# Shaping a nanobody against a PASTA domain-containing protein

Our target is a PASTA domain-containing protein from Curtobacterium sp. 9128, possibly just one domain of it.

Target sequence: MPVKAARSQAESEFKTVVALAPGTWPDGVPAPVPNDCTVEGRKGVQFTCFVEADAPDDPKRLANDAKKHWTDQGYELTETEKHIDEATGAIYAVVAKADGKPSASMSASKIRAHVYVNSICVPGDPDEYR

The site is mostly a face of strands, displaying the target's F50, E52, V95, H114 and Y116, with loop residues such as I111 and R130 at its margins. Our binder is a nanobody of 119 residues, which meets this face with its CDR loops and part of its framework.

Starting nanobody: QVQLVESGGGLVQAGGSLRLSCAASGITVSSYIMGWYRQAPGKERELVAGIIQGSSSAYYADSVKGRFTISRDNAKNTVYLQMNSLKPEDTAVYYCAAYKPDDFLGEYWGQGTQVTVSS

This is the structural model for those sequences.
């Protein structure tokens, strides 16, 4: 897959997940960040899309809506519920993976939420896209 | 075994500056999304600043934009928060946190460092 196609695939998934919860996420989607990776023993590039929101109203629902979306897309899911301390409370997280698709995750607690999407790793030099 | 150790907190007068450090072991900070959070007494923990893995892309809470700068020194495996033009409302315990892109279930927190800004 060409580098720009891998970036666009991750951006498209990221925007779709953000759109599941209108009003939750900050205005303006950050540009994807190129990162180092290795593909078949060669230098590769992958693109990270990331956004954080403060104090979501319903962290469990946010995670469950993302879970439903990725289930409908054929992703294999790993879910967790963790309790780190009283200030954070419960953290609901969903990690979604499928061959040939961007990896994705949603994590939400009463203090914050994250959407993270990482493109597939393709041959290329991250420095050319910085 | 992952450890995040914050330092550089203290007492400072309004208008002053402090630089917080978050020294990491057991992880490579350039491979994580690193963040600074704060919690004032009786308030919920809130984002202050974050820096995306593999780059210098940073994001900030509105209340600190233009006053605070997050940075990363990969050689020292350390993340910094430069805090300028400090206000009494910046008084809080400041926490460093790390979030792994490839293992989203991985989340680590430091123990915090106290920042007190006097009038």
């Amino acid at each position: 897959m060409p580098v720009k196609a891998a970036r666009s695939q991750a951006e498209s998934e990221f925007k779709t997940v953000v759109a599941l919860a209108p009003g939750t996420w900050p205005d303006g989607v950050p540009a994807p960040v190129p990162n180092d990776c290795t593909v078949e023993g060669r230098k590769g590039v992958q693109f990270t899309c990331f956004v954080e929101a403060d104090a979501p109203d319903d962290p469990k629902r946010l995670a469950n809506d993302a879970k439903k979306h990725w289930t409908d897309q054929g992703y294999e899911l790993t879910e967790t519920e963790k309790h780190i301390d009283e200030a954070t409370g419960a953290i609901y997280a969903v990690v979604a993976k499928a061959d040939g698709k961007p990896s994705a995750s949603m994590s939400a607690s009463k203090i914050r939420a994250h959407v993270y999407v990482n493109s597939i790793c393709v041959p290329g030099d991250p420095d050319e896209y910085r | 075994q992952v450890q995040l150790v914050e330092s550089g907190g203290g007492l400072v007068q309004a208008g002053g500056s402090l630089r917080l450090s978050c020294a990491a072991s057991g992880i490579t900070v350039s491979s994580y999304i690193m963040g600074w959070y704060r919690q004032a007494p009786g308030k919920e923990r809130e984002l202050v600043a974050g820096i995306i893995q593999g780059s210098s892309s940073a994001y900030y809470a509105d209340s600190v934009k233009g006053r605070f700068t997050i940075s990363r020194d990969n050689a020292k495996n350390t993340v910094y928060l430069q805090m300028n033009s400090l206000k009494p409302e910046d008084t809080a315990v400041y926490y460093c946190a790390a979030y792994k892109p490839d293992d989203f279930l991985g989340e680590y927190w430091g123990q915090g460092t106290q920042v007190t800004v006097s009038s």

We number each chain sequentially, without an antibody numbering scheme. Every structure and outcome here is a computational prediction about the interface, not a measurement. Each design is made from the running best and compared with it.

## Design 1

We begin with I to N at position 33, in CDR1, and G to V at position 54, in CDR2. The design ranks far lower, so we keep the starting nanobody.

In that nanobody, I33 rests against the target's F50 and Y116, and the backbone of G54 hydrogen-bonds to the target's R130. The variant has no reliable pose. Asparagine may suit those rings poorly, or valine may crowd the loop; we cannot separate the two.

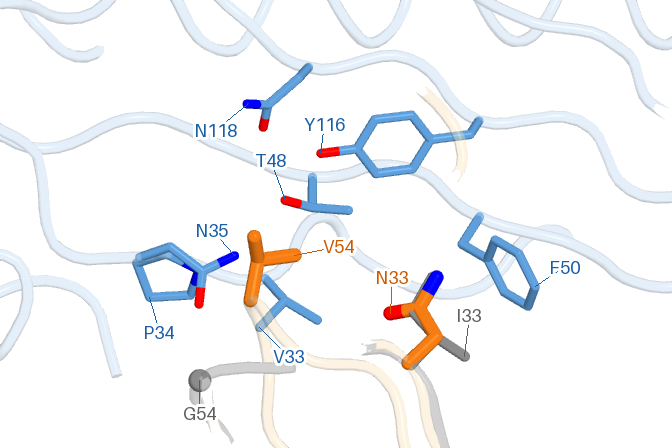
I to N at 33 and G to V at 54 are overlaid on the earlier pose near the target's N35, F50 and Y116, with old side chains gray, new ones orange and target residues blue. The close-ups each come from a single predicted structure, whose polar contacts are dashed; the text counts only contacts that most of the models share.

## Design 2

Now we try I to W at position 33 alone. Predicted binding is reduced, and isoleucine stays.

Tryptophan still touches the target's F50 but trades Y116 for E52. The binder's Y59 loses its hold on both F50 and E52, and new contacts with the target's T88 and I91 do not compensate. The large ring seems to displace a useful neighbor.

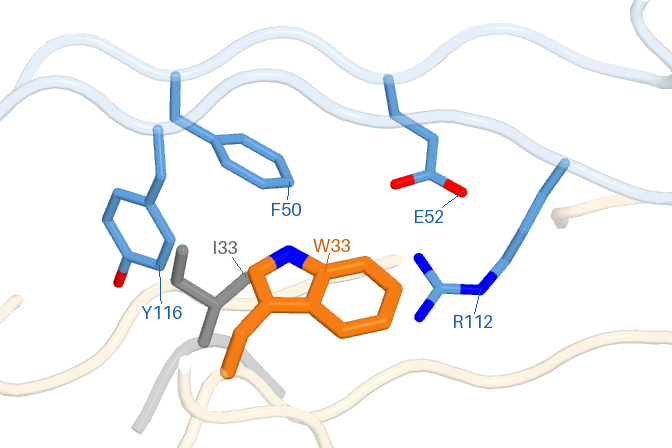
I to W at 33 is shown with the target's F50, E52 and Y116.

## Design 3

In CDR3, we substitute D to L at position 102. This is a better predicted binder and becomes the running best.

Aspartate only grazes the target's K97, Y116 and N118, whereas leucine settles against S103, A104 and Y116. A nonpolar side chain probably covers this patch without the cost of stripping water from a charge. The gain comes even though the binder's R45 loses a salt bridge to the target's D85, and its Q53 a hydrogen bond to T48.

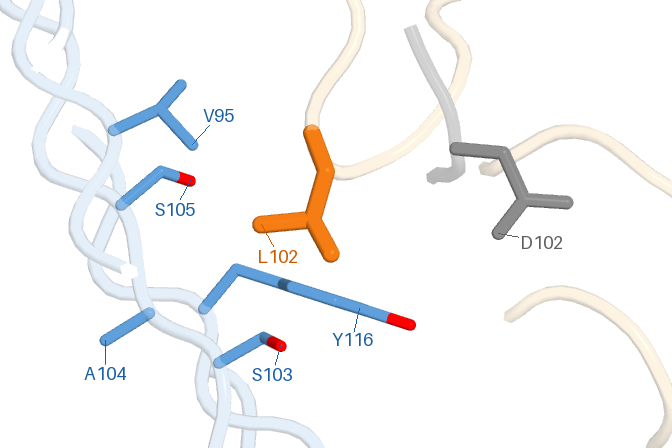
D to L at 102, with the old binder overlaid on the new pose, appears beside the target's S103, A104 and Y116.

## Design 4

Next comes Y to F at position 59, in CDR2. The design ranks worse, so we retain tyrosine.

Either ring lies against the target's F50 and E52, but phenylalanine lacks the hydroxyl that hydrogen-bonds to E52. With the packing preserved, that bond is the likely difference.

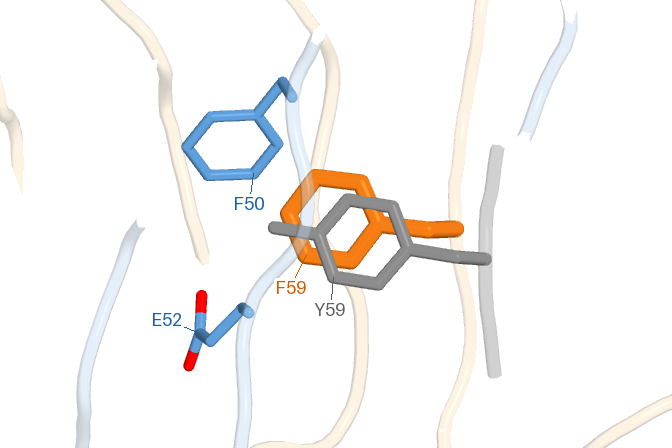
Y to F at 59 is drawn with the target's F50 and E52.

## Design 5

We pair S to D at position 56, in CDR2, with F to I at position 104, in CDR3. Predicted binding is improved, and both substitutions carry forward.

Neither residue at 56 makes lasting contact. At 104, phenylalanine touches the target's T80, A93, V94 and V95, while isoleucine shifts toward T78 and E79, keeping T80 and V95. The backbone of the binder's L102 also gains a hydrogen bond to the target's S105. The loop may sit more snugly, but neither substitution is tested alone.

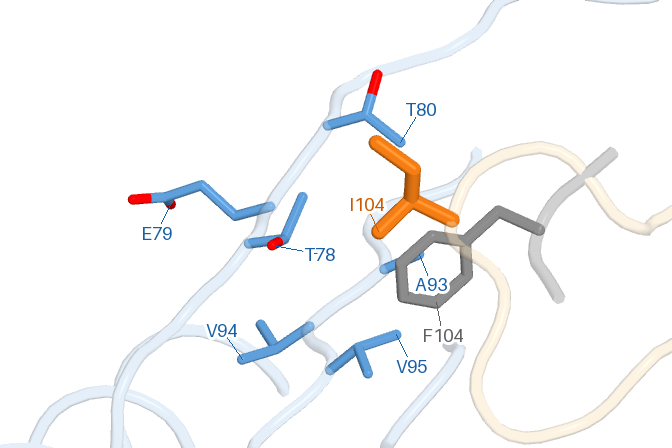
F to I at 104 is shown among the target's T78, E79, T80 and V95.

## Design 6

Here we make I to V at position 33 and I to N at position 104. Predicted binding is essentially unchanged, and the running best stands.

Valine keeps the target's F50 but no longer reaches Y116. Asparagine gives up E79 and V95, stays on T80 and hydrogen-bonds to the backbone of T78. That bond may offset the lost packing, so position 104 apparently need not be hydrophobic.

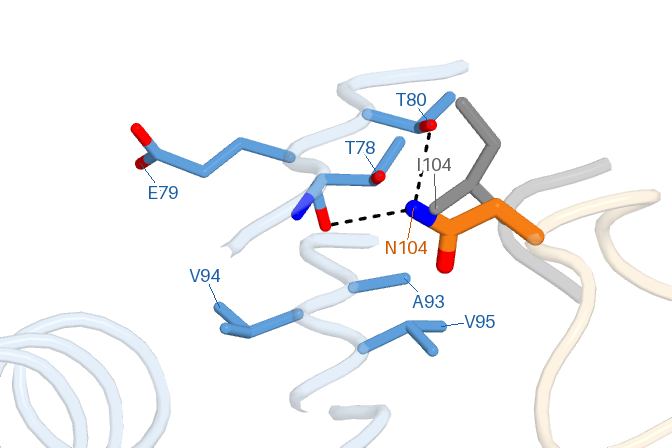
I to N at 104 appears with the target's T78, T80 and V95.

## Design 7

We substitute Y to L at position 99, in CDR3. It ranks about level, and we stay with tyrosine.

Tyrosine hydrogen-bonds to the target's S105 and leans on S107 and H114; leucine keeps only H114. Covering that histidine may be enough, and this hydrogen bond looks more dispensable than the one at position 59.

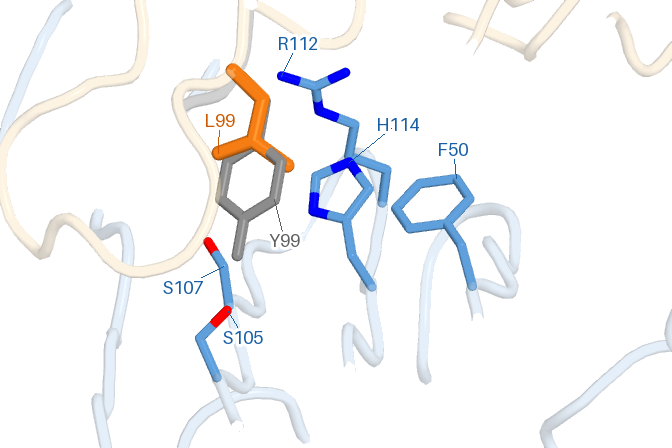
Y to L at 99 is shown near the target's S105, S107 and H114.

## Design 8

Back in CDR2, we try Q to D at position 53. The design is predicted to bind better and becomes the running best.

Both residues touch and hydrogen-bond to the target's Y116, while the bond between the binder's L102 and the target's S105 drops out of this model. A shorter, charged side chain might accept the tyrosine's hydrogen bond more favorably, but the contacts alone do not explain the gain.

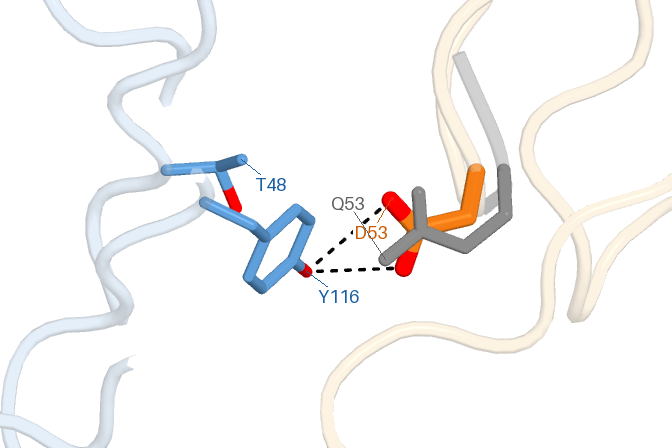
Q to D at 53 is drawn beside the target's T48 and Y116.

## Design 9

In CDR3, we combine L to N at position 105 with G to N at position 106. The pair ranks higher, and we keep both.

Leucine by now only brushes the target's T80 and K82, and glycine has no stable contact. Both asparagines lightly touch K82, while the binder's Y99 loses its bond to the target's S105. Polar residues may suit this lysine's surroundings, though such faint contacts leave the cause uncertain.

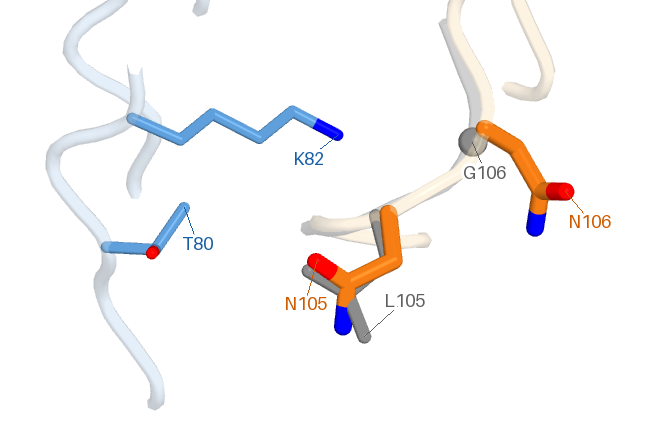
L to N at 105 and G to N at 106 appear with the target's T80 and K82.

## Design 10

We try A to G at position 98, at the base of CDR3. Predicted binding hardly moves, so alanine remains.

Alanine has no persistent contact, and glycine just skims the target's R112. The binder's Y99 regains its bond to the target's S105, again suggesting that this bond matters little.

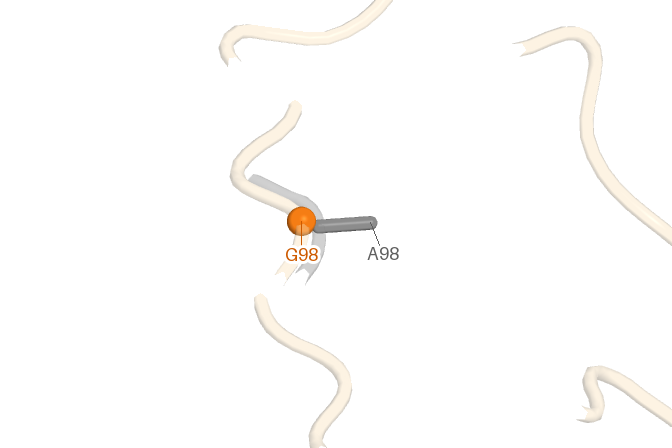
A to G at 98 is shown, with no target residue close enough to draw.

## Design 11

Now CDR2 receives S to R at position 55 and S to N at position 57. The design ranks about the same, and neither is kept.

Both serines sit loosely by the target's V33, with S55 also near N35. Asparagine now packs against V33. Arginine forms salt bridges with the target's D36 and D127 and a backbone hydrogen bond to N35, but also presses against the positive R130. Repulsion and the cost of shedding water may cancel the attraction.

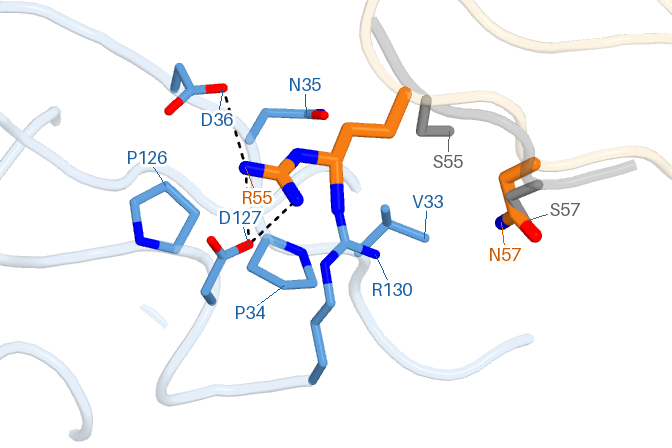
S to R at 55 and S to N at 57 are drawn with the target's V33, D36, D127 and R130.

## Design 12

We make L to G at position 102 and I to L at position 104. This is a much poorer predicted binder, and we discard it.

In the running best, L102 covers the target's S103, A104 and Y116, its backbone again bonded to S105, and I104 spans T78 to T80, A93 and V95. The variant cannot be placed with confidence. Removing one side chain and reshaping the other may unseat CDR3.

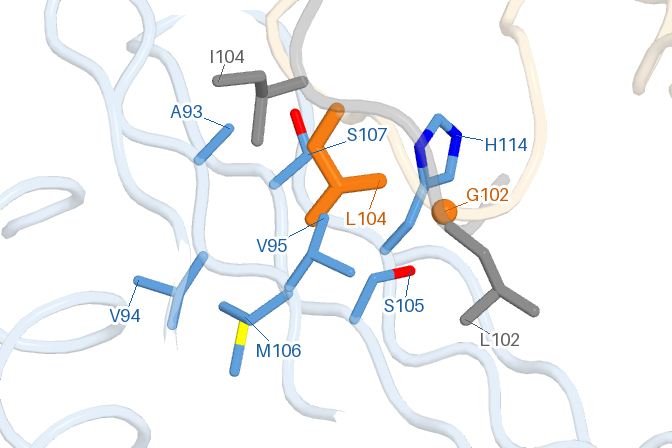
L to G at 102 and I to L at 104 are overlaid on the earlier pose near the target's A93, V95 and S105.

## Design 13

Next are G to A at position 54 and L to K at position 102. Predicted binding is sharply reduced, so the running best holds.

Again there is no trustworthy pose. Lysine puts a charge where leucine packs, not far from the target's K97. But G54, lying lightly against the target's N35, may need glycine's backbone freedom, so either substitution could be responsible.

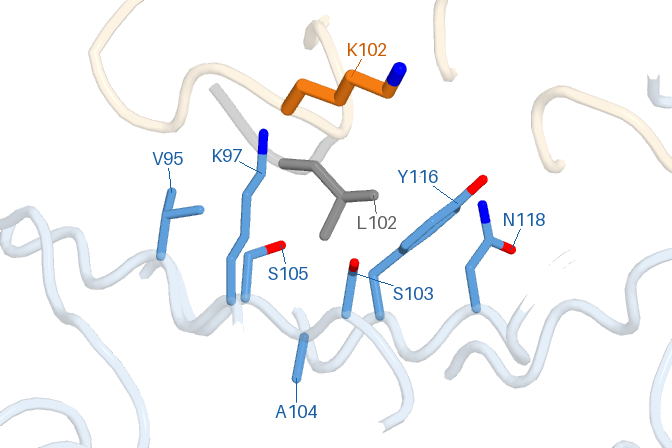
L to K at 102 is overlaid on the earlier pose among the target's K97, A104 and Y116.

## Design 14

We substitute N to Q at position 106. It ranks lower, and asparagine stays.

The longer amide loses asparagine's slight touch on the target's K82. That seems too little to explain the result; the loop's preferred shape may also matter.

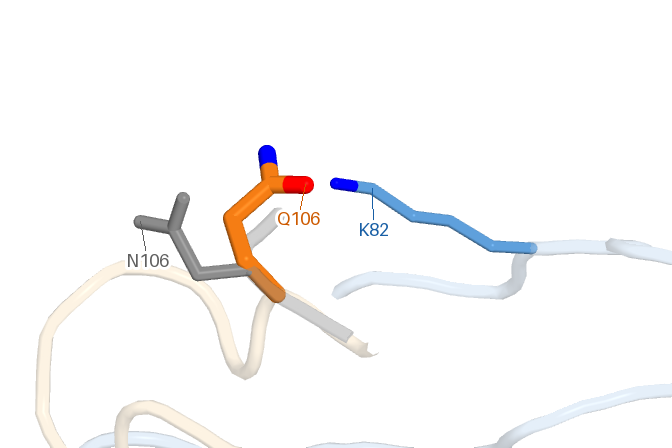
N to Q at 106 is shown with the target's K82.

## Design 15

We combine I to T at position 33 with L to R at position 102. The design is predicted to bind far worse and is set aside.

Threonine hydrogen-bonds to the target's Y116 but gives up isoleucine's packing there and on F50. Arginine abandons leucine's patch, merely brushing the target's Q46, V95 and N118. The binder's D53 also loses Y116, and its I104 loses T78, although its Y99 now reaches Y116. Together, these polar replacements seem to dismantle the packing around that tyrosine.

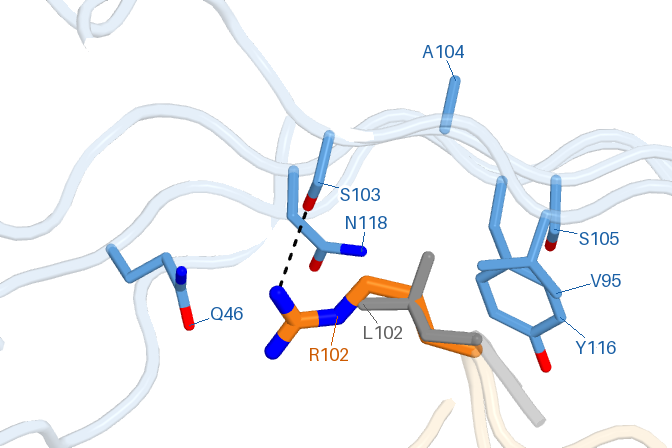
L to R at 102 appears with the target's Q46, V95, Y116 and N118.

## Design 16

Here we take L to G at position 102 with N to I at position 105. It ranks worse, and we keep neither.

Glycine leaves leucine's patch for faint contacts with the target's V95 and K97. Isoleucine moves from the target's K82 onto A93, V95 and S107, and the binder's D103 forms a salt bridge with K97. But the binder's I104 loses T78, T80 and V95. The loop appears to rearrange without recovering what it gives up.

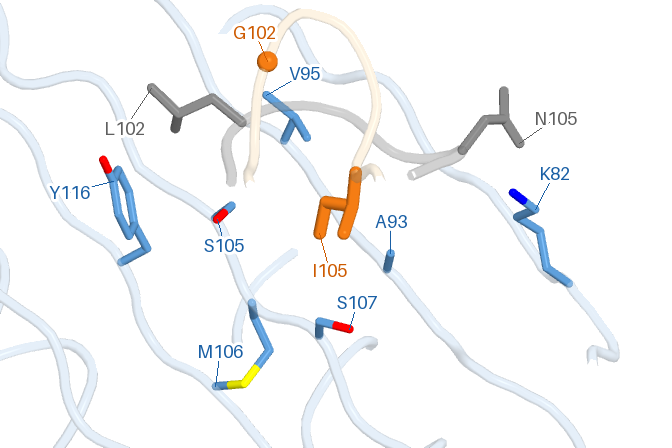
L to G at 102 and N to I at 105 are drawn with the target's K82, A93, V95 and Y116.

## Design 17

In CDR2, we substitute A to G at position 58. Predicted binding is improved, making this the running best.

Neither residue has a stable contact, and the gains appear in the framework. The binder's Y37 meets the target's I111, its E44 forms a salt bridge with K110, and its L47 packs against D54. Added flexibility may let the framework settle closer.

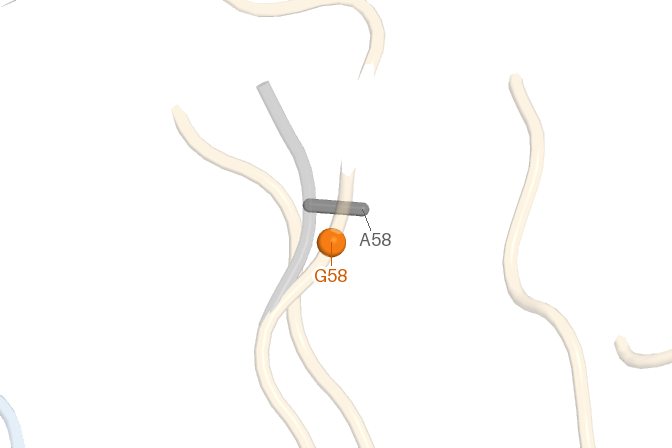
A to G at 58 is shown, with no target residue near enough to include.

## What this target wants

Design 17 is the overall best, ranking far above the start with a confidently predicted interface. It carries D53, D56, G58, L102, I104, N105 and N106.

Final nanobody: QVQLVESGGGLVQAGGSLRLSCAASGITVSSYIMGWYRQAPGKERELVAGIIDGSDSGYYADSVKGRFTISRDNAKNTVYLQMNSLKPEDTAVYYCAAYKPLDINNEYWGQGTQVTVSS

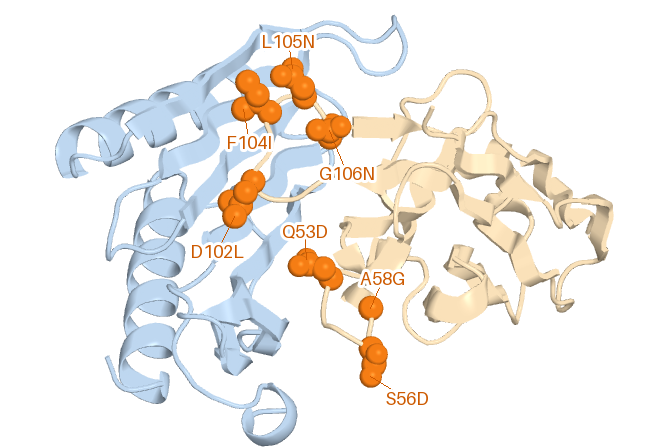
The final complex shows the target in pale blue and the binder in pale orange, with side chains that differ from the start as orange spheres.

The predictions favor moderately sized hydrophobic residues at the center: the binder's I33 on the target's F50 and Y116, and its L102 on S103, A104 and Y116. Binder position 104 does well with isoleucine, and positions 99 and 104 seem to allow some variety.

Around that center, they favor the binder's Y59 bonding to the target's E52, its D53 bonding to Y116, and asparagines at 105 and 106, with N105 bonding to the target's K82 in the final model. Glycine is favored at binder position 58, while the framework's Y37, E44, R45, L47, and W109 help hold the target's E52, D54 and K110 to R112.

The predictions argue against tryptophan at binder position 33, phenylalanine at 59 and glutamine at 106. They also discourage glycine or a positive charge at 102, small polar residues at 33 and replacing G54, though those warnings come from paired substitutions. Above all, they favor preserving the close packing around the target's F50 and Y116 over collecting extra polar contacts.